The target was the resolvase/invertase-type catalytic domain of the R46 site-specific recombinase from Escherichia coli.

Target sequence: RLFGYARVSTSQQSLDIQIKGLKEAGVKASRIFTDKASGSSTDRKGLDLLRMKVEEGDVTLVKKLDRLGRDTADMIQLTKEFDAQGVAVRFIDDGISTDGEMGKMVVTILSAVAQAERRRILERTNEGRQEAKLKG

Starting minibinder: NEREKLERIAEELFELAYKNRDKTATNKDRERVFELFIEFYRELKKRGISKKDLKMRLNLLKWVLRKYGIDVKEVEKKLKEAQ

Backbone model:
């Protein structure tokens, strides 16, 4: 079965564009789930419902990788969860898919991104401390 | 092992690329990003994976580089020159 997910912060026009693209890719309207972050940071009911409905062998289409997750840690966790369910995710505009070995590759690459971000933040913090010492 | 090598290449590549986002990257850092991208490509090609699988894995790297403001067209140009 083919499912779709779309997410925006505020723009209904941007949401409608994503939905249209998912339909053109062959997803039935009844299998498209959406989220709009107007007024609540915890409001991901569309994604939660999608995750409950999909089964092993299903495919979820998303327009872009950053429409699935809000940050790197979120994308890692969601990718792991779909992979554990045996559900492939395909990011149409990015040309990325998680079927087969690609699910583990997505986790590997995003984990490398998260590690690089953490290390760079720590380096910047230490540099600021060293500069303050030298000036003090 | 080859999986560990790919992970190490990716970690160094993204550390340098993140410097571009926070505007502390030097020209040497950017050249190293290009070198590591080419090294990653070569490691994948050694595995004999399909052109489709290679493209998808490179698309993921490009997605990250684009996110950090690296000129992906320049990266693609350097890859063509290295082939």
């Amino acid at each position: 079965r083919l499912f779709g997910y779309a997410r925006v912060s505020t723009s209904q026009q941007s949401l409608d564009i994503q939905i249209k693209g998912l339909k053109e890719a062959g997803v039935k309207a009844s299998r498209i789930f959406t989220d709009k972050a107007s007024g609540s940071s915890t409001d991901r009911k569309g994604l939660d419902l999608l995750r409950m409905k999909v089964e092993e062998g299903d495919v979820t289409l998303v327009k872009k990788l950053d429409r699935l997750g809000r940050d790197t840690a979120d994308m890692i966790q969601l990718t792991k969860e779909f992979d554990a369910q045996g559900v492939a995710v395909r990011f149409i505009d990015d040309g990325i898919s998680t079927d087969g070995e690609m699910g583990k590759m997505v986790v590997t690459i995003l984990s490398a991104v998260a590690q690089a971000e953490r290390r760079r933040i720590l380096e910047r913090t230490n540099e600021g401390r060293q500069e303050a010492k030298l000036k003090g | 092992n080859e999986r560990e090598k790919l992970e190490r290449i990716a970690e160094e590549l993204f550390e340098l690329a993140y410097k571009n986002r926070d505007k502390t990257a030097t020209n040497k850092d950017r050249e190293r990003v290009f070198e590591l991208f080419i090294e990653f490509y070569r490691e994948l090609k050694k595995r004999g994976i399909s052109k489709k699988d290679l493209k998808m894995r490179l698309n993921l790297l490009k997605w990250v580089l684009r996110k950090y403001g690296i000129d992906v067209k320049e990266v693609e140009k350097k890859l063509k020159e290295a082939q």

All structures and binding outcomes described here are computational predictions, and none comes from an assay.

## Step 1: R3S, F14W, E15Y, M56N

The predicted binding outlook for these edits was strongly negative, so the starting design remained the baseline. On the binder's first helix, Phe14 had rested against target Ile109, Ala112 and Val113, and Glu15 had formed a salt bridge with target Arg119. On its third helix, Met56 had met target Ser97 and Met102. The variant could not be placed reliably, perhaps because it combined extra bulk, a lost charge and a polar replacement for methionine.

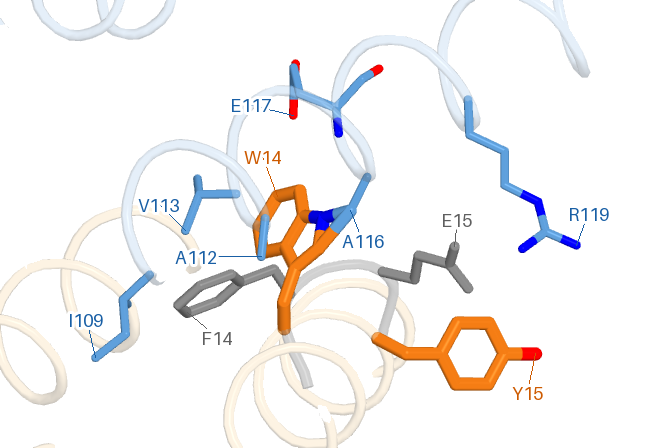
F14W and E15Y (old side chains gray, new ones orange), with target residues in blue, including Ile109, Ala112, Val113 and Arg119. Dashes in these pictures mark polar contacts in a single prediction; only those that persist from model to model count as bonds in the text.

## Step 2: F40V, R57Y, W63K, Y68R

Judged against the baseline, this set greatly diminished predicted binding and was discarded. Binder Trp63 had lain against target Leu65, Met75, Asp94 and Ile96, while binder Tyr68 had hydrogen-bonded to target Glu117. A charged lysine probably suited the tryptophan's largely nonpolar site poorly, although no dependable complex emerged to show this.

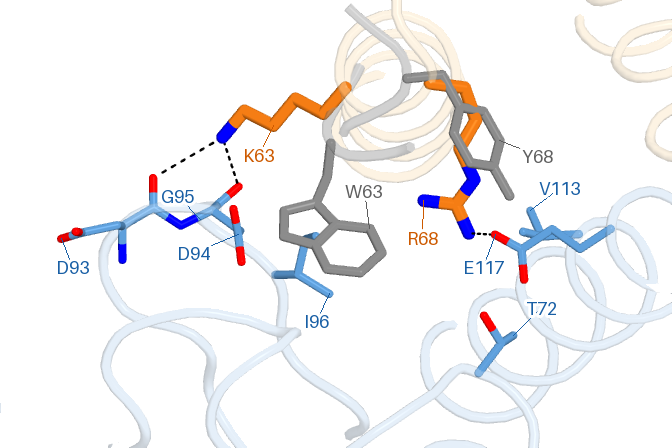
W63K and Y68R, with target residues including Asp94, Ile96 and Glu117.

## Step 3: R3W, K19D, W63N, V64L

With these edits, the binder was expected to bind far less readily, and the baseline stood. Binder Arg3 and Lys19 had made little or no contact, whereas Val64 had touched target Val113. The new pose was uncertain, but exchanging the broad ring of binder Trp63 for a small amide was a plausible cause.

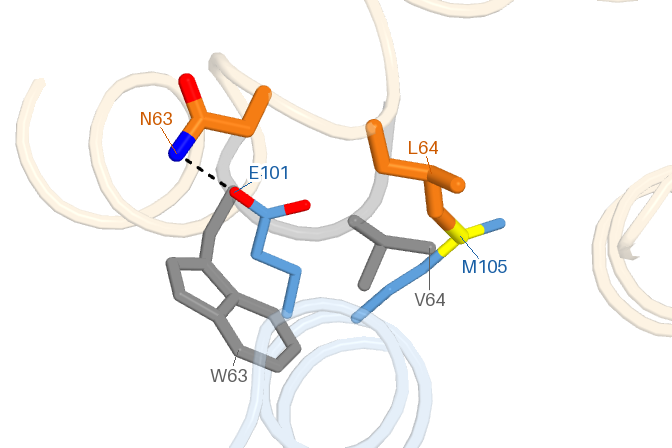
W63N and V64L, with the old binder overlaid on the new pose and target Glu101 and Met105 drawn.

## Step 4: E7M, E15K, T24S, Y68F

The computed outlook was strongly negative, and the edits were dropped. No trustworthy pose was found. E15K put a positive charge where the binder had paired with target Arg119, and Y68F removed the hydroxyl that had bonded to target Glu117. The other edits altered the binder's partners for target Thr108 and Arg120, so the blame could not be apportioned.

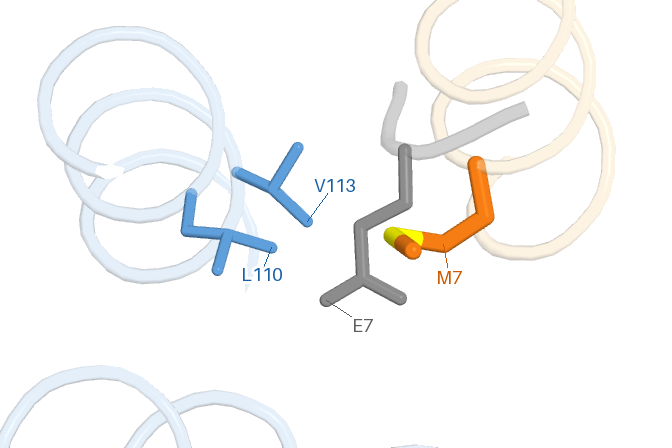
E7M, with the old binder overlaid on the new pose and target Leu110 and Val113 drawn.

## Step 5: F14V, D22M

Relative to the baseline, this pair greatly improved predicted binding, and both edits were carried forward. On the binder's first helix, Val14 kept the contacts with target Ala112 and Val113 but gave up Ile109. Binder Met22 lay against target Arg120, replacing the aspartate's salt bridges to Arg120 and Arg124. Arginine has a hydrocarbon stem as well as a charged tip, so it can accept a nonpolar neighbor.

Elsewhere, binder Tyr18 reached target Ala116 and binder Trp63 reached target Leu110, while binder Thr24 lost its hydrogen bond. The smaller valine may have let the helices settle together better, but neither edit was tested alone.

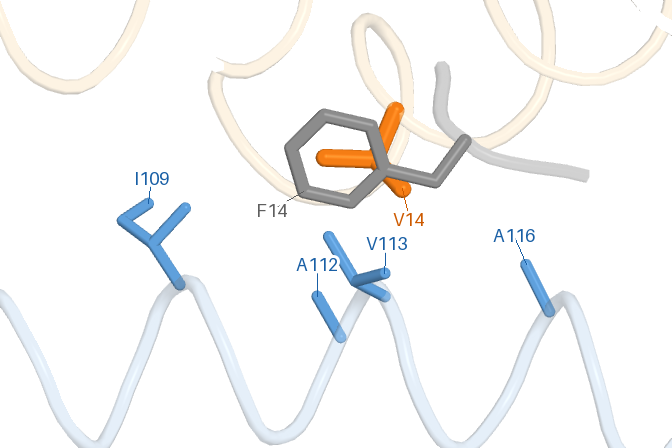
F14V, with target Ile109, Ala112, Val113 and Ala116.

## Step 6: E15D, R57V, W63F

Carrying these edits, the binder was predicted to bind less readily, and they were set aside. Binder Asp15 preserved the bridge to target Arg119, and binder Val57 still touched target Met102 and Met105, though without the arginine's bridge to Glu101. Binder Phe63 retained target Leu65 but lost Met75, Asp94 and Leu110, suggesting that a smaller aromatic ring could not span this patch.

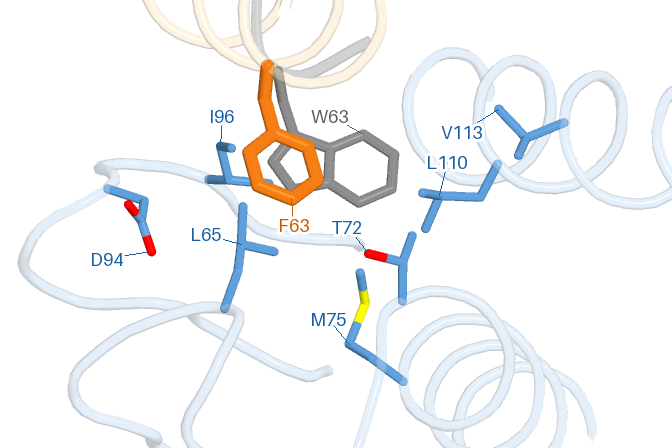
W63F, with target residues including Leu65, Met75, Asp94 and Leu110.

## Step 7: E7M, E15A, M22D

The modelled outlook was negative, leaving the baseline unchanged. Binder Ala15 could not pair with target Arg119, and binder Asp22 regained target Arg124 but sat near the like-charged Glu127. The whole pose shifted: binder residue 7 moved from target Thr108 to Ala112, and binder Val14 lost its packing. Removing the salt bridge at binder position 15 may have helped the helix slip.

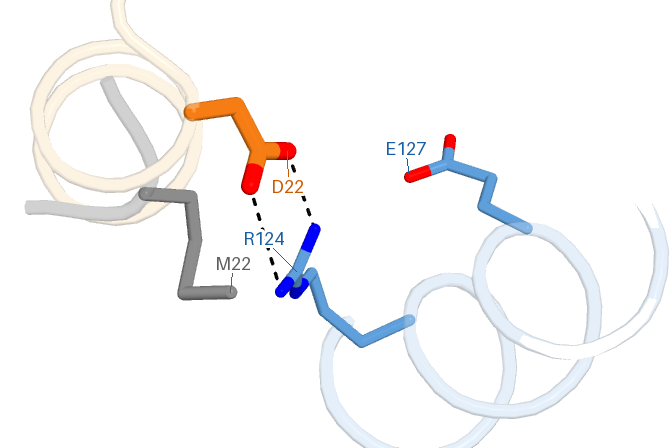
M22D, with the old binder overlaid on the new pose and target Arg124 and Glu127 drawn.

## Step 8: K23G, F40Y, R57L

Compared with the baseline, these edits slightly improved predicted binding, and all were kept. Binder Leu57 gave up the bridge to target Glu101 but stayed against Met102 and Met105, natural partners for a nonpolar side chain. Tyr40, on the binder's second helix, only grazed the target, and Gly23, in a binder loop, made no lasting contact. Binder Leu6 and Ile49 also joined in around the two methionines, which may have just outweighed losses such as the hydrogen bond from binder Asn59 to the target backbone.

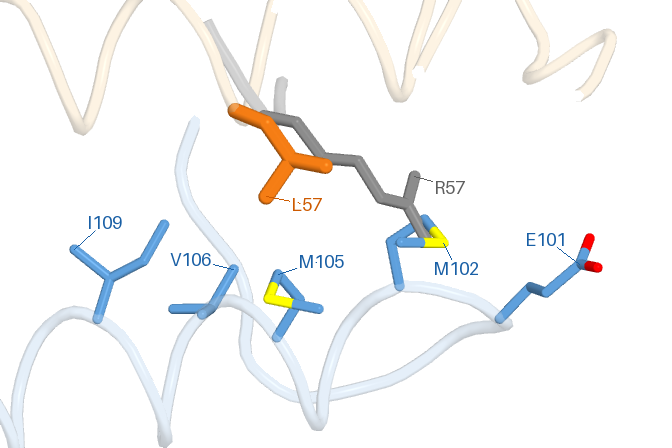
R57L, with target residues including Glu101, Met102 and Met105.

## Step 9: E15K, Y40F, M56Q, L60I

So edited, the binder was expected to engage the target less readily, and the baseline held. Binder Lys15 faced target Arg119 with a like charge, the most evident liability. Binder Gln56 gained hydrogen bonds to target Ser97 but surrendered packing on Ile96 and Met102. Binder Ile60 traded target Val106 for Leu110, and binder Phe40 had no stable contact. New hydrogen bonds need not repay lost packing, since polar groups must shed water to form them.

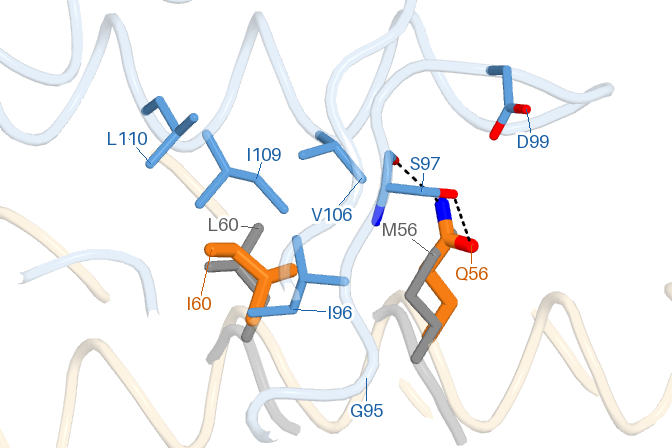
M56Q and L60I, with target residues including Ile96, Ser97, Val106 and Leu110.

## Step 10: K19R, K67Q, Y68F

The predicted outlook was roughly neutral, and the edits were not adopted. Binder Arg19 stayed out of contact, and binder Gln67 preserved a hydrogen bond to target Thr72. Binder Phe68 lost the bond to target Glu117 but settled against Val113 and Ala116, so nonpolar contact may have compensated for the polar one.

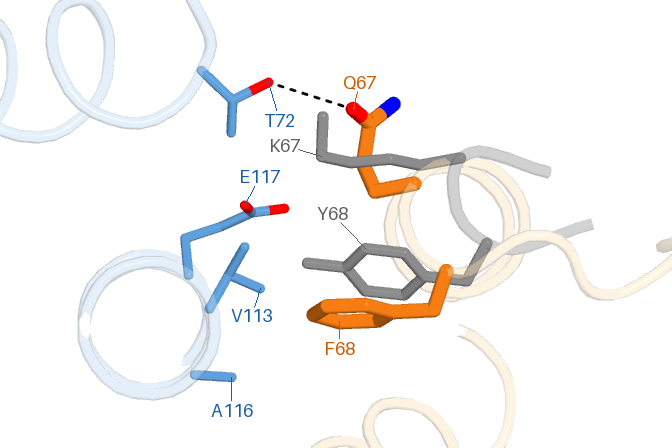
Y68F and K67Q, with target Thr72, Val113, Ala116 and Glu117.

## Step 11: Y18Q, D29E, K52E, Y68K

Judged against the baseline, this set improved predicted binding and became the new baseline. Lys68, on the binder's third helix, turned the hydrogen bond with target Glu117 into a salt bridge. Binder Gln18 still touched target Ala116 and Glu117, though no longer Arg120, and binder Glu29 and Glu52 made no persistent contact. The new charge pair offered the simplest explanation, but its effect was not isolated.

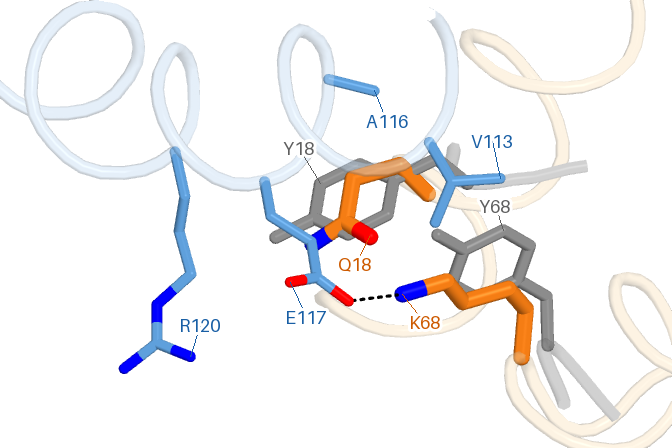
Y18Q and Y68K, with target Val113, Ala116, Glu117 and Arg120.

## Step 12: E7K, E43L, R66K

With this trio, the binder was computed to bind far less readily, and none was retained. Binder Glu7 had leaned on target Met105 and Thr108, while binder Glu43 and Arg66 had no regular partner on the target. The variant had no reliable pose, and the old contacts did not explain so large a loss.

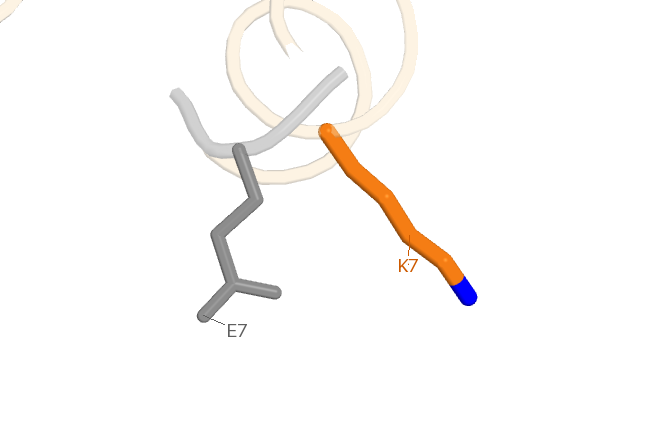
E7K, with the old binder overlaid on the new pose and no target residue near enough to draw.

## Step 13: T24I, L57Q, V64I

The computed outlook was about neutral, so the baseline stayed. Binder Gln57 maintained contact with target Met102 and Met105 and added a hydrogen bond to the former's backbone. Binder Ile64 sat on target Val113 as valine had, and binder Ile24 merely brushed target Arg124. The preserved packing probably accounted for the tolerance.

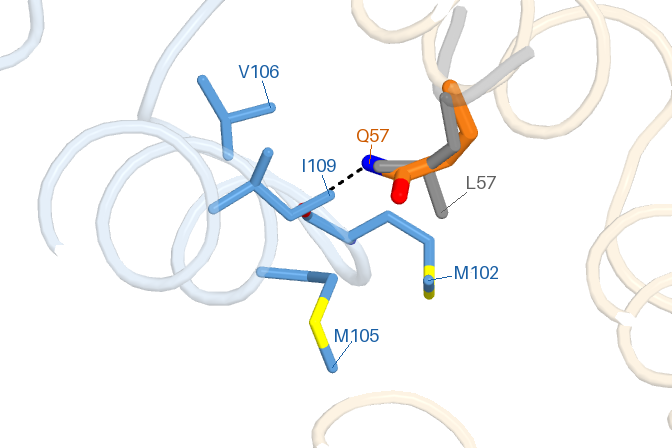
L57Q, with target Met102, Met105, Val106 and Ile109.

## Step 14: R3K, E15D, W63L, V64L

Set against the baseline, these edits sharply diminished predicted binding and were rejected. Each kept its side chain's charge or nonpolar character, yet no credible complex formed. Leucine may have been too small to replace binder Trp63 against target Leu65 and Met75. The shorter Asp15 and reshaped Leu64 of the binder could also have contributed.

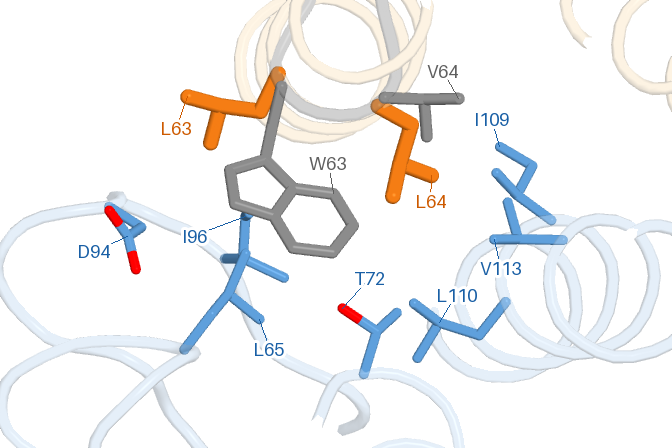
W63L and V64L, with target residues including Leu65, Ile96 and Val113.

## Step 15: E7K, K67L

Bearing this pair, the binder was predicted to bind much as before, and the baseline was kept. Binder Lys7 held on to target Thr108 but not Met105, and binder Leu67 only skimmed target Thr72 and Val113. Because E7K was tolerated here, the loss in step 12 probably involved E43L, R66K or the combination of edits.

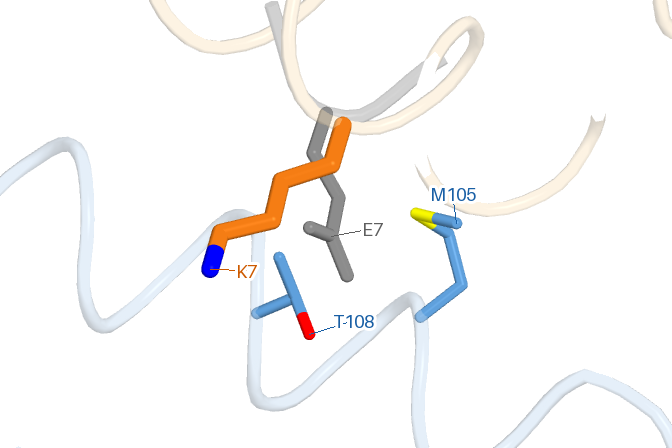
E7K, with target Met105 and Thr108.

## Step 16: A10V, M22D, D53N, K67E

The modelled outlook was essentially neutral, and the edits were not taken up. Binder Val10 packed against target Ile109, and binder Asp22 bridged to target Arg120 and Arg124. Binder Asn53 replaced a like-charge encounter with target Glu101 by a hydrogen bond, and binder Glu67 bonded to target Thr72. These attractive contacts did not explain the lack of gain. The tolerance of aspartate hinted that F14V had mattered more than D22M in step 5.

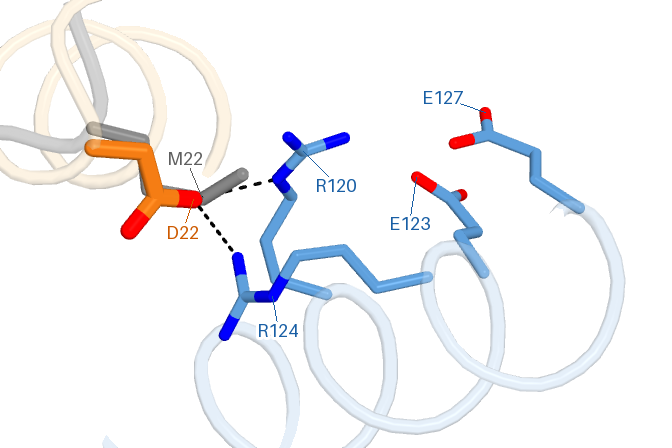
M22D, with target Arg120, Glu123, Arg124 and Glu127.

## The final design

The best design was the baseline from step 11, with far better predicted binding than the start and a confidently modelled interface. It carried F14V and D22M from step 5; K23G, F40Y and R57L from step 8; and Y18Q, D29E, K52E and Y68K from step 11.

Final sequence: NEREKLERIAEELVELAQKNRMGTATNKERERVFELFIEYYRELKKRGISKEDLKMLLNLLKWVLRKKGIDVKEVEKKLKEAQ

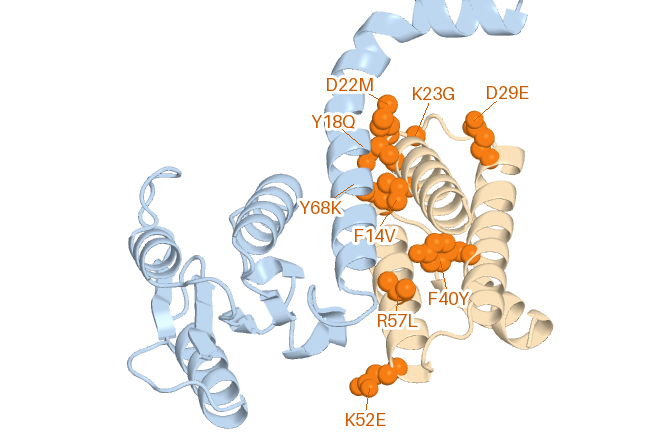
The final complex, with the target pale blue, the binder pale orange and side chains that differ from the start as orange spheres.

## What the target wants

The predictions favored a nonpolar face on the binder's third helix. Met56, Leu57, Leu60, Leu61 and Val64 covered target Ile96, Met102, Met105, Val106, Ile109 and Val113, while binder Trp63 met target Leu65 and Met75. On the binder's first helix, they favored a compact valine at position 14, facing target Ala112 and Val113.

Around this core, they favored complementary charges: binder Glu15 opposite target Arg119, and binder Lys68 opposite target Glu117, which binder Gln18 also touched. There was latitude for methionine or aspartate at binder position 22, leucine or glutamine at 57, valine or isoleucine at 64, and varied side chains at 67.

The predictions argued against replacing binder Trp63 or Glu15, even conservatively, or making position 56 polar. Every variant that did so fared worse, although always alongside other edits. They also discouraged a bulky ring at binder position 14 and a positive charge facing target Arg119.